# Mutating a nanobody against a BrnT family toxin

The target was a BrnT family toxin, with this sequence: MRITEIIWKERVVEKIAGKHGVSVAEVEEALLSSPVVRKMVKGRVHGEDLYAALAQISSGRYLIVFFINKKRGMALPISARDMDRAERNYYGGHK

Starting nanobody, numbered sequentially along the chain: QVQLVESGGGMVQPGGSLRLSCAASGFTVKDNAMSWVRRAPGKGPEWVSTINGNDDLTSYAESVEGRFTISRDNAKNTLYLQMNSLKPEDTALYYCAKAEPRFFGFRIDYWGQGTQVTVSS

Predicted structure:
Amino acid sequence: MRITEIIWKERVVEKIAGKHGVSVAEVEEALLSSPVVRKMVKGRVHGEDLYAALAQISSGRYLIVFFINKKRGMALPISARDMDRAERNYYGGHK
Amino acid sequence: QVQLVESGGGMVQPGGSLRLSCAASGFTVKDNAMSWVRRAPGKGPEWVSTINGNDDLTSYAESVEGRFTISRDNAKNTLYLQMNSLKPEDTALYYCAKAEPRFFGFRIDYWGQGTQVTVSS
């Protein structure tokens, strides 16, 4: 999957900054790099699919971004945070 | 303080319909992934449906696809499950759950007391 454009909702920007200390710039760097991406949803999905992206950004921070694939290279982030230990281990093996 | 209170369960005949409600407090349903999970007698928890936060993308277990519809009313901070064409195997205690996404699935942060659905043959 290749992401080329990111669409933001104001409430998501506020949530990731307030809850996790993650900026728009950090998420954009993560998604526009070469993230390790996985489809999240089980069963039958109505609408666009939910995905998770793992990336280490240039500051060294390990991020996970949850986003909706709006197609045509567009992503709509819904959350972002630091990776947990299992996610870092997985990322190290698959980057 | 997070609370989830389910209601709307009851007894129906096969082919009938029910609408479950989940009143949430302590957080905004709009901003969070919300799920319905059910537990049939003698079985473990079974995921039923999820609605994503900040977008109304929905997903369903194969067993309920086409019969159940998850929705929410953000003004009332309430999650719903419309259940149509009910079958005896849908008999279960239905829980509303607040889920946090992880790379390897979802972690249930909170769930309610459940509402009983009984479909009698």

All structures and outcomes here came from computation, not from laboratory measurement.

## Round 1: N54Q, L57Q and G105A

Combining N54Q and L57Q in CDR2 with G105A in CDR3 made predicted affinity much lower than that of the starting design, which remained the current lead. Binder N54 had made a backbone hydrogen bond with target K9, L57 had rested against target E48, and G105 had grazed target M40. The variant could not be placed reliably, and no single mutation could be blamed.

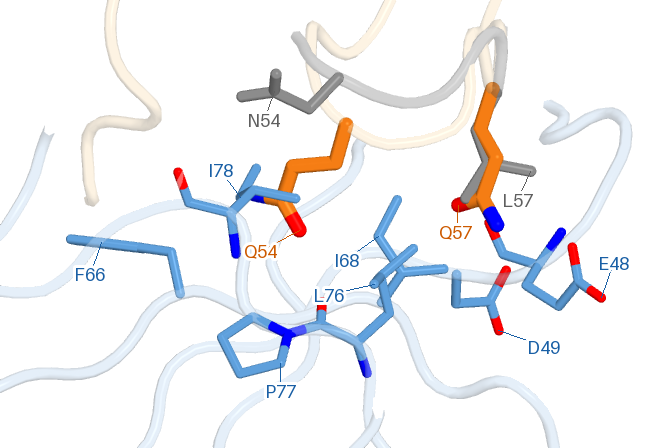
L57Q and N54Q overlaid on the earlier pose near target E48, I68 and I78, with old side chains gray, new ones orange and target residues blue. Throughout, dashed lines are the polar contacts of just the one model drawn; a bond that most other predictions lack is treated as absent in the text.

## Round 2: N54K, L57I and R102E

With N54K and L57I in CDR2 and R102E in CDR3, predicted affinity was again far lower. Binder R102 had lain against target R81 and formed a salt bridge with target D84. Reversing its charge may have introduced repulsion from D84, but the binding geometry was uncertain and the CDR2 mutations could also have contributed.

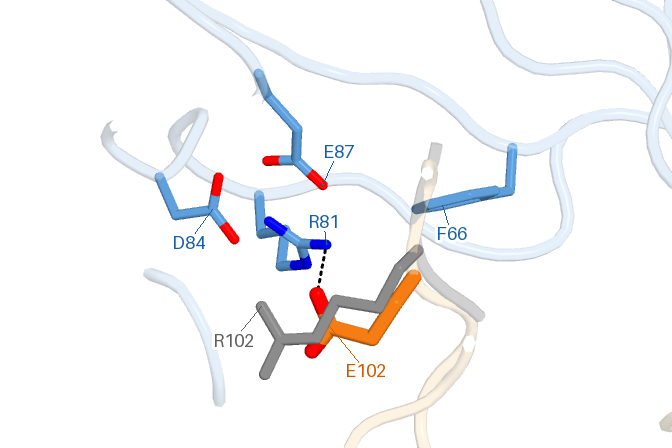
R102E beside target R81, D84 and E87.

## Round 3: L57S

The CDR2 mutation L57S alone lowered predicted affinity. Leucine had leaned on target E48, and the short, polar serine probably offered too little surface to replace it, although no dependable model of the complex showed this.

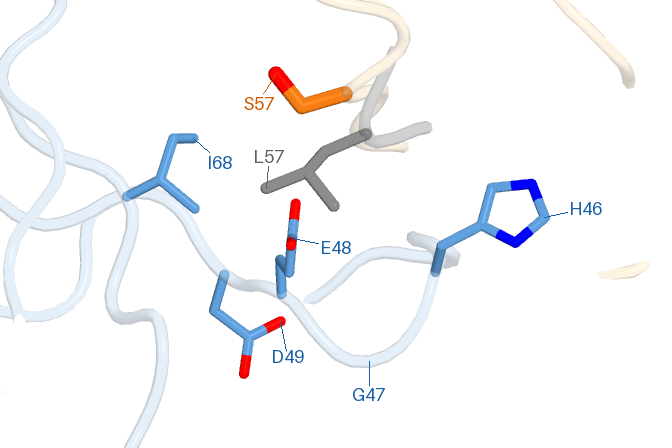
L57S near target H46, G47, E48 and D49.

## Round 4: G53I, L57V and T58A

Together, the CDR2 mutations G53I, L57V and T58A gave lower predicted affinity. Binder G53 had brushed target I78, so isoleucine may have crowded that spot, while valine shortened the side chain facing target E48. Binder T58 had bonded to target H46 through main-chain atoms, which alanine also has. With the variant's placement unresolved, the cause remained open.

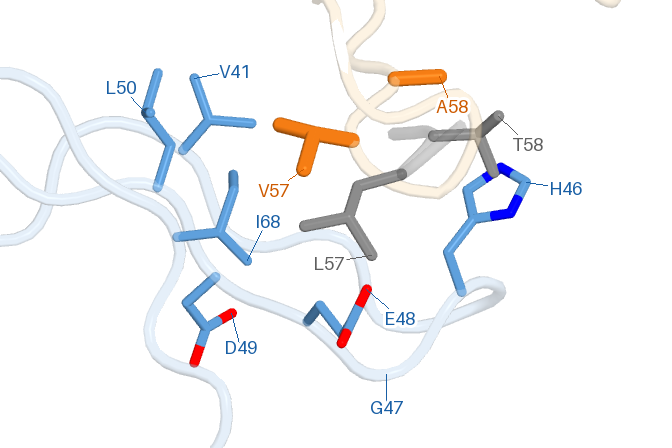
L57V and T58A near target H46, E48 and L50.

## Round 5: F104M

Making F104M in CDR3 left predicted affinity much lower. The phenylalanine had sat against target Y90. No trustworthy arrangement emerged for the variant, but a flexible methionine was plausibly a poor substitute for a flat ring beside an aromatic partner.

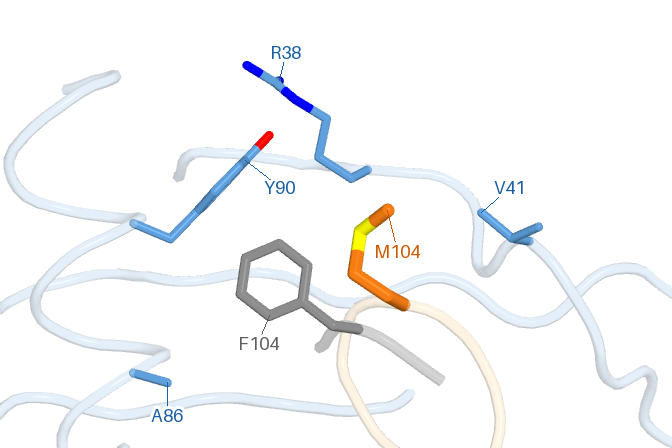
F104M with target R38, A86 and Y90.

## Round 6: F103H

At the neighboring CDR3 position, F103H sharply lowered predicted affinity. Binder F103 had occupied a pocket formed by target A52, L54 and I64 together with R38, E87 and Y90. Burying a polar histidine against the pocket's hydrocarbon side chains was probably costly, though its actual contacts could not be established.

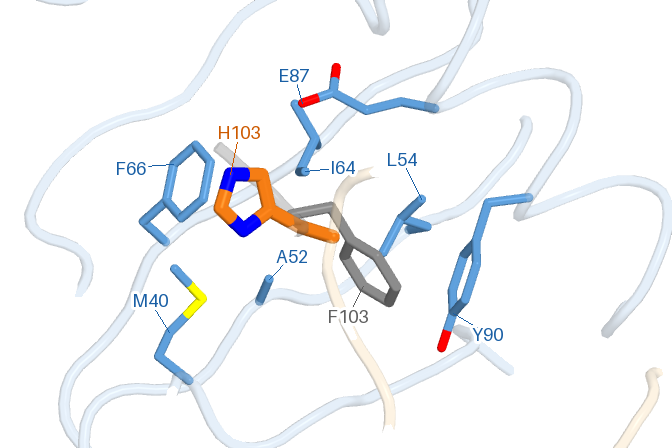
F103H among target A52, L54, I64 and Y90.

## Round 7: K30Y

K30Y in CDR1 gave much higher predicted affinity, and this variant became the current lead. Lysine had pressed against target R11, bringing positive charges together. Tyrosine kept the contact without the charge, which likely relieved repulsion. Elsewhere, binder N52 settled against target I78, and binder N54 gained a hydrogen bond to target K15.

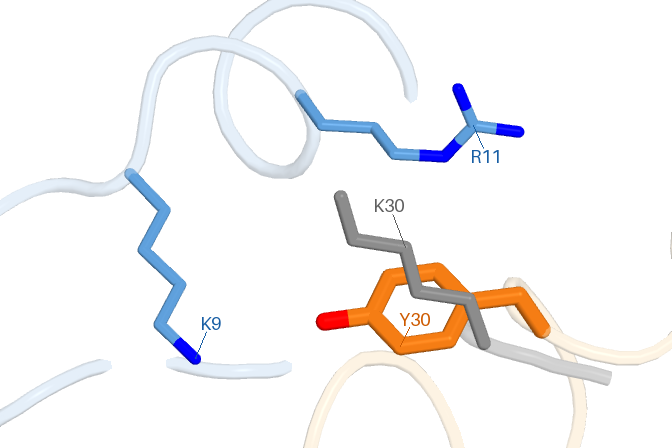
K30Y beside target K9 and R11.

## Round 8: F103L

After F103L in CDR3, predicted affinity was essentially unchanged, and the current lead kept phenylalanine. Leucine still reached target R38, L54, I64, E87 and Y90, but lost the contact with A52 and the backbone hydrogen bond to R38. Binder L57 also parted from target E48 and D49. Set beside F103H, this suggested that the pocket needed hydrophobic character more than a ring.

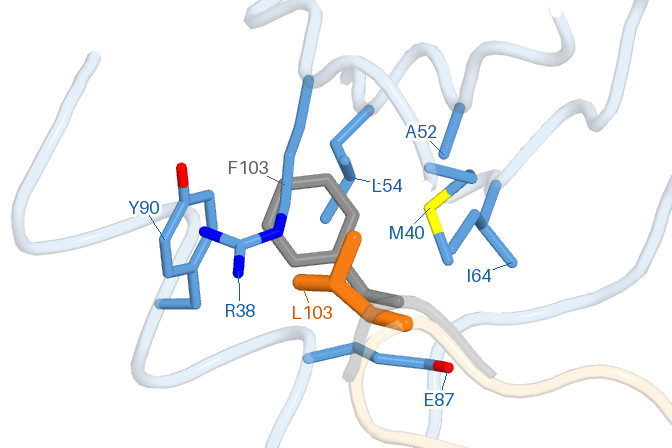
F103L among target R38, A52, L54 and I64.

## Round 9: N52Y, F103L and D109E

When N52Y in CDR2 joined F103L and D109E in CDR3, predicted affinity was higher, and all three were carried forward. The larger Y52 kept the contact with target I78 and extended to target L50. E109 formed a salt bridge with target K19, whereas the shorter aspartate had lacked a stable partner. L103 sat as in round 8.

Because F103L alone had been neutral, the gain probably came from one or both of the other mutations. It arose despite lost packing of binder L57 with target E48 and D49, and of binder E62 with target R44.

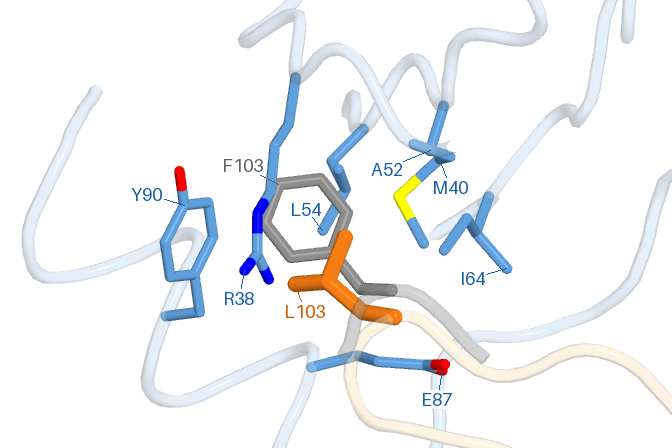
F103L with target L54, I64, E87 and Y90.

## Round 10: D31Q, L103I and F104H

D31Q in CDR1, with L103I and F104H in CDR3, drove predicted affinity far lower. Q31 gave up the salt bridge to target R11. H104 still touched target Y90, but not R38 and A86 as phenylalanine had, while I103 retained the pocket contacts. Binder N54 also disengaged from target K9, V12 and K15. Any of these losses could have mattered.

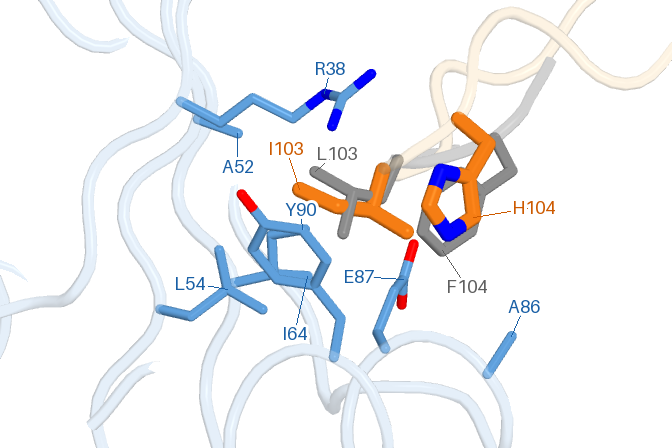
L103I and F104H near target R38, L54, A86 and Y90.

## Round 11: Y30W, R102F and L103W

Introducing Y30W in CDR1 with R102F and L103W in CDR3 resulted in much lower predicted affinity. W30 stayed against target R11, and F102 kept target R81 but lost the salt bridge to D84. W103 spread further than leucine, reaching target V36, V37, A52 and A53. Meanwhile, binder Y52 left target I78 and binder N54 left target K9 and V12. The added bulk may have shifted the nanobody at the expense of CDR2.

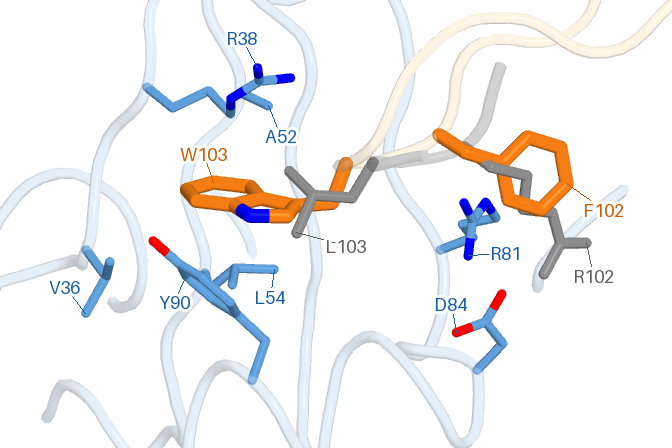
L103W and R102F with target V36, A52, R81 and D84.

## Round 12: D31N

On its own, D31N in CDR1 lowered predicted affinity. Asparagine stayed against target R11 and K15 and hydrogen-bonded to the R11 backbone, but could not reproduce aspartate's salt bridge. Since the side chains are similar in size, the missing charge was the likely cause, although binder N54 also lost its hold on target K9, V12 and K15.

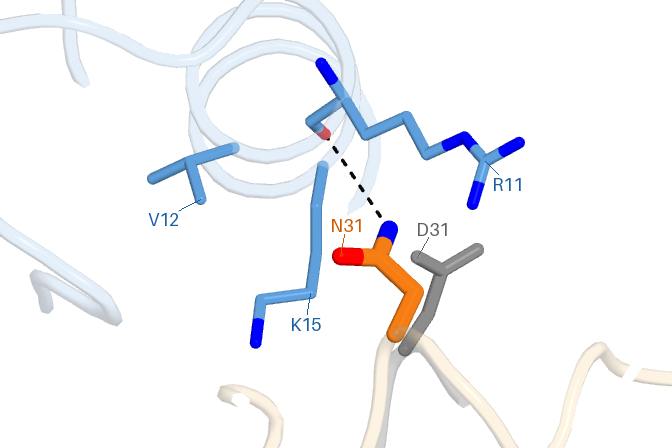
D31N beside target R11, V12 and K15.

## Round 13: P101Q

P101Q in CDR3 left predicted affinity about level and was not kept. Like proline, glutamine lay against target F66 and made a backbone hydrogen bond with target R81, so the proline ring appeared dispensable.

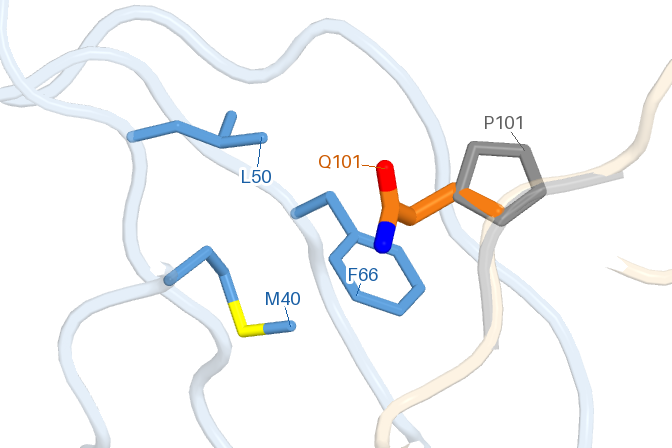
P101Q near target M40, L50 and F66.

## Round 14: T28A, Y52R and R102K

With T28A in CDR1, Y52R in CDR2 and R102K in CDR3, predicted affinity was far lower. A28 lost a marginal contact with target R11. R52 kept target L50 and I78, adding I68 and a hydrogen bond to the E48 backbone. K102 preserved the salt bridge to target D84 but no longer lay along R81. Binder N54 lost its bond to target K15, and binder L57 left target L50. These mixed changes did not clearly explain so large a drop.

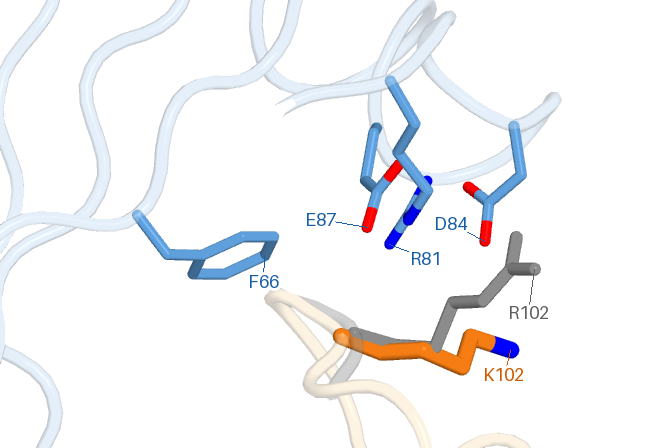
R102K beside target F66, R81 and D84.

## Round 15: D55V, P101I and R102F

D55V in CDR2, together with P101I and R102F in CDR3, yielded higher predicted affinity, and all three entered the current lead. V55 removed a negative charge near target E48 and touched target I78 instead of I68. I101 kept proline's contacts. F102 lay against target R81 and D84, giving up a salt bridge but also the like-charge pairing with R81. Binder E100 gained a hydrogen bond to target H20. Reduced repulsion was a plausible explanation, though none of these mutations was tested alone.

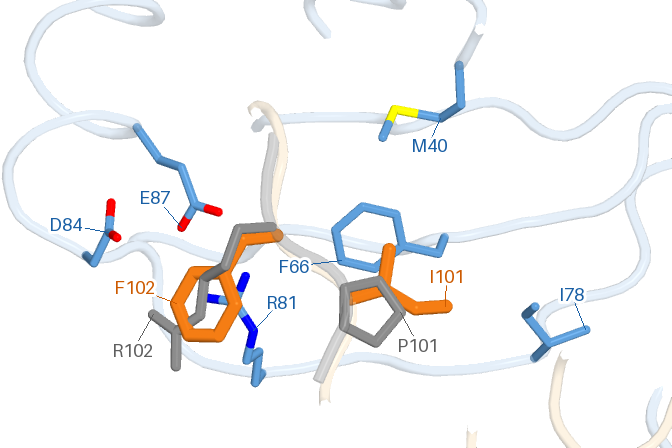
R102F and P101I with target F66, R81 and D84.

## Round 16: V55I, L103R and R107G

The combination of V55I in CDR2 with L103R and R107G in CDR3 made predicted affinity much lower. Binder V55 had contacted target I78, and binder R107 had only skimmed target D84. Placing a charge in the largely hydrophobic pocket around binder L103 seemed the likeliest problem, but the mutations were not separated and the modelled complex was unreliable.

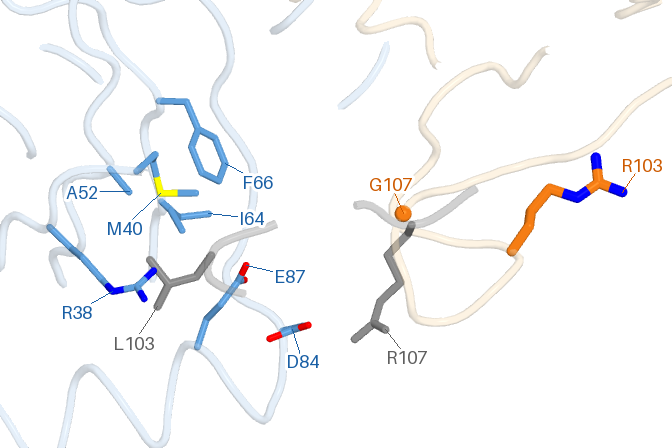
L103R and R107G overlaid on the earlier pose near target R38, I64 and D84.

## Round 17: N54W

N54W in CDR2 made little difference to predicted affinity and was not retained. Tryptophan exchanged asparagine's hydrogen bonds for broad contact with target K9, R11, V12, K15 and I78. Elsewhere, binder N32 gained a bond to target K15, while framework W47 left target K42 and G43. Gains and losses may have cancelled.

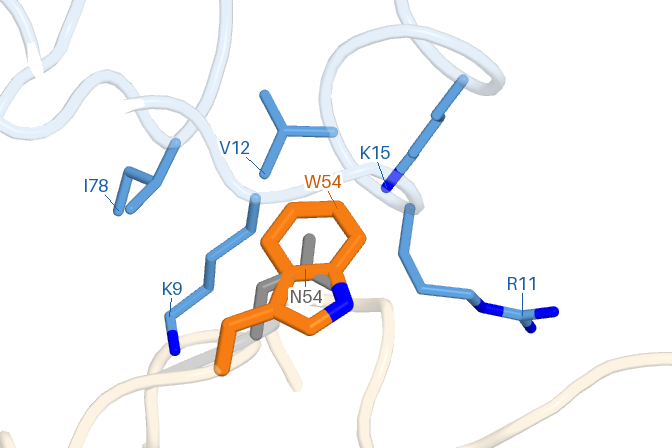
N54W among target K9, R11, V12, K15 and I78.

## The final design and what the target favors

The best design was that of round 15, carrying K30Y, N52Y, D55V, P101I, R102F, F103L and D109E. Its predicted affinity was much higher than that of the start, and its interface was modelled with confidence.

Final sequence: QVQLVESGGGMVQPGGSLRLSCAASGFTVYDNAMSWVRRAPGKGPEWVSTIYGNVDLTSYAESVEGRFTISRDNAKNTLYLQMNSLKPEDTALYYCAKAEIFLFGFRIEYWGQGTQVTVSS

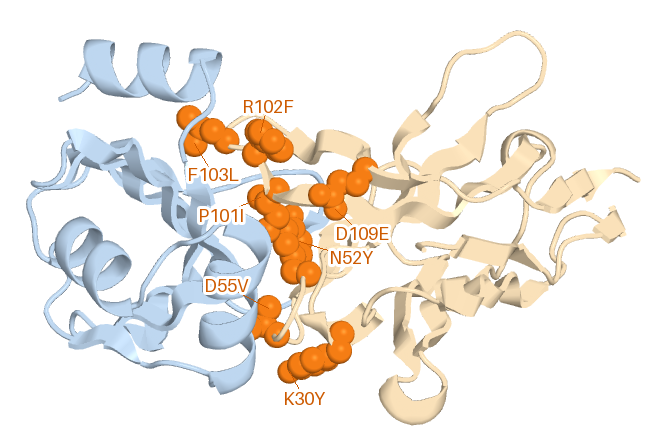
The final complex, with the target pale blue, the binder pale orange and side chains differing from the start as orange spheres.

In CDR3, the predictions favor leucine or phenylalanine at binder position 103, against target L54 and I64, and phenylalanine at 104, against target Y90. In CDR1, they favor neutral tyrosine at 30 and negatively charged aspartate at 31, both facing target R11. Leucine suits binder position 57, beside the main-chain bonds that join binder T58 and Y60 to target H46 and R44.

Support for binder Y52, V55, I101, F102 and E109 comes only from combined mutations. It points toward uncharged packing surfaces near target L50, F66, I78 and R81, and an acid long enough to reach target K19. Binder positions 54 and 101 tolerated tryptophan and glutamine, respectively.

The predictions disfavor lysine at binder position 30, loss of the charge at 31, serine at 57, histidine at 103 and methionine at 104. Charge or extra bulk at 103 also looks risky, although each was tried only alongside other mutations.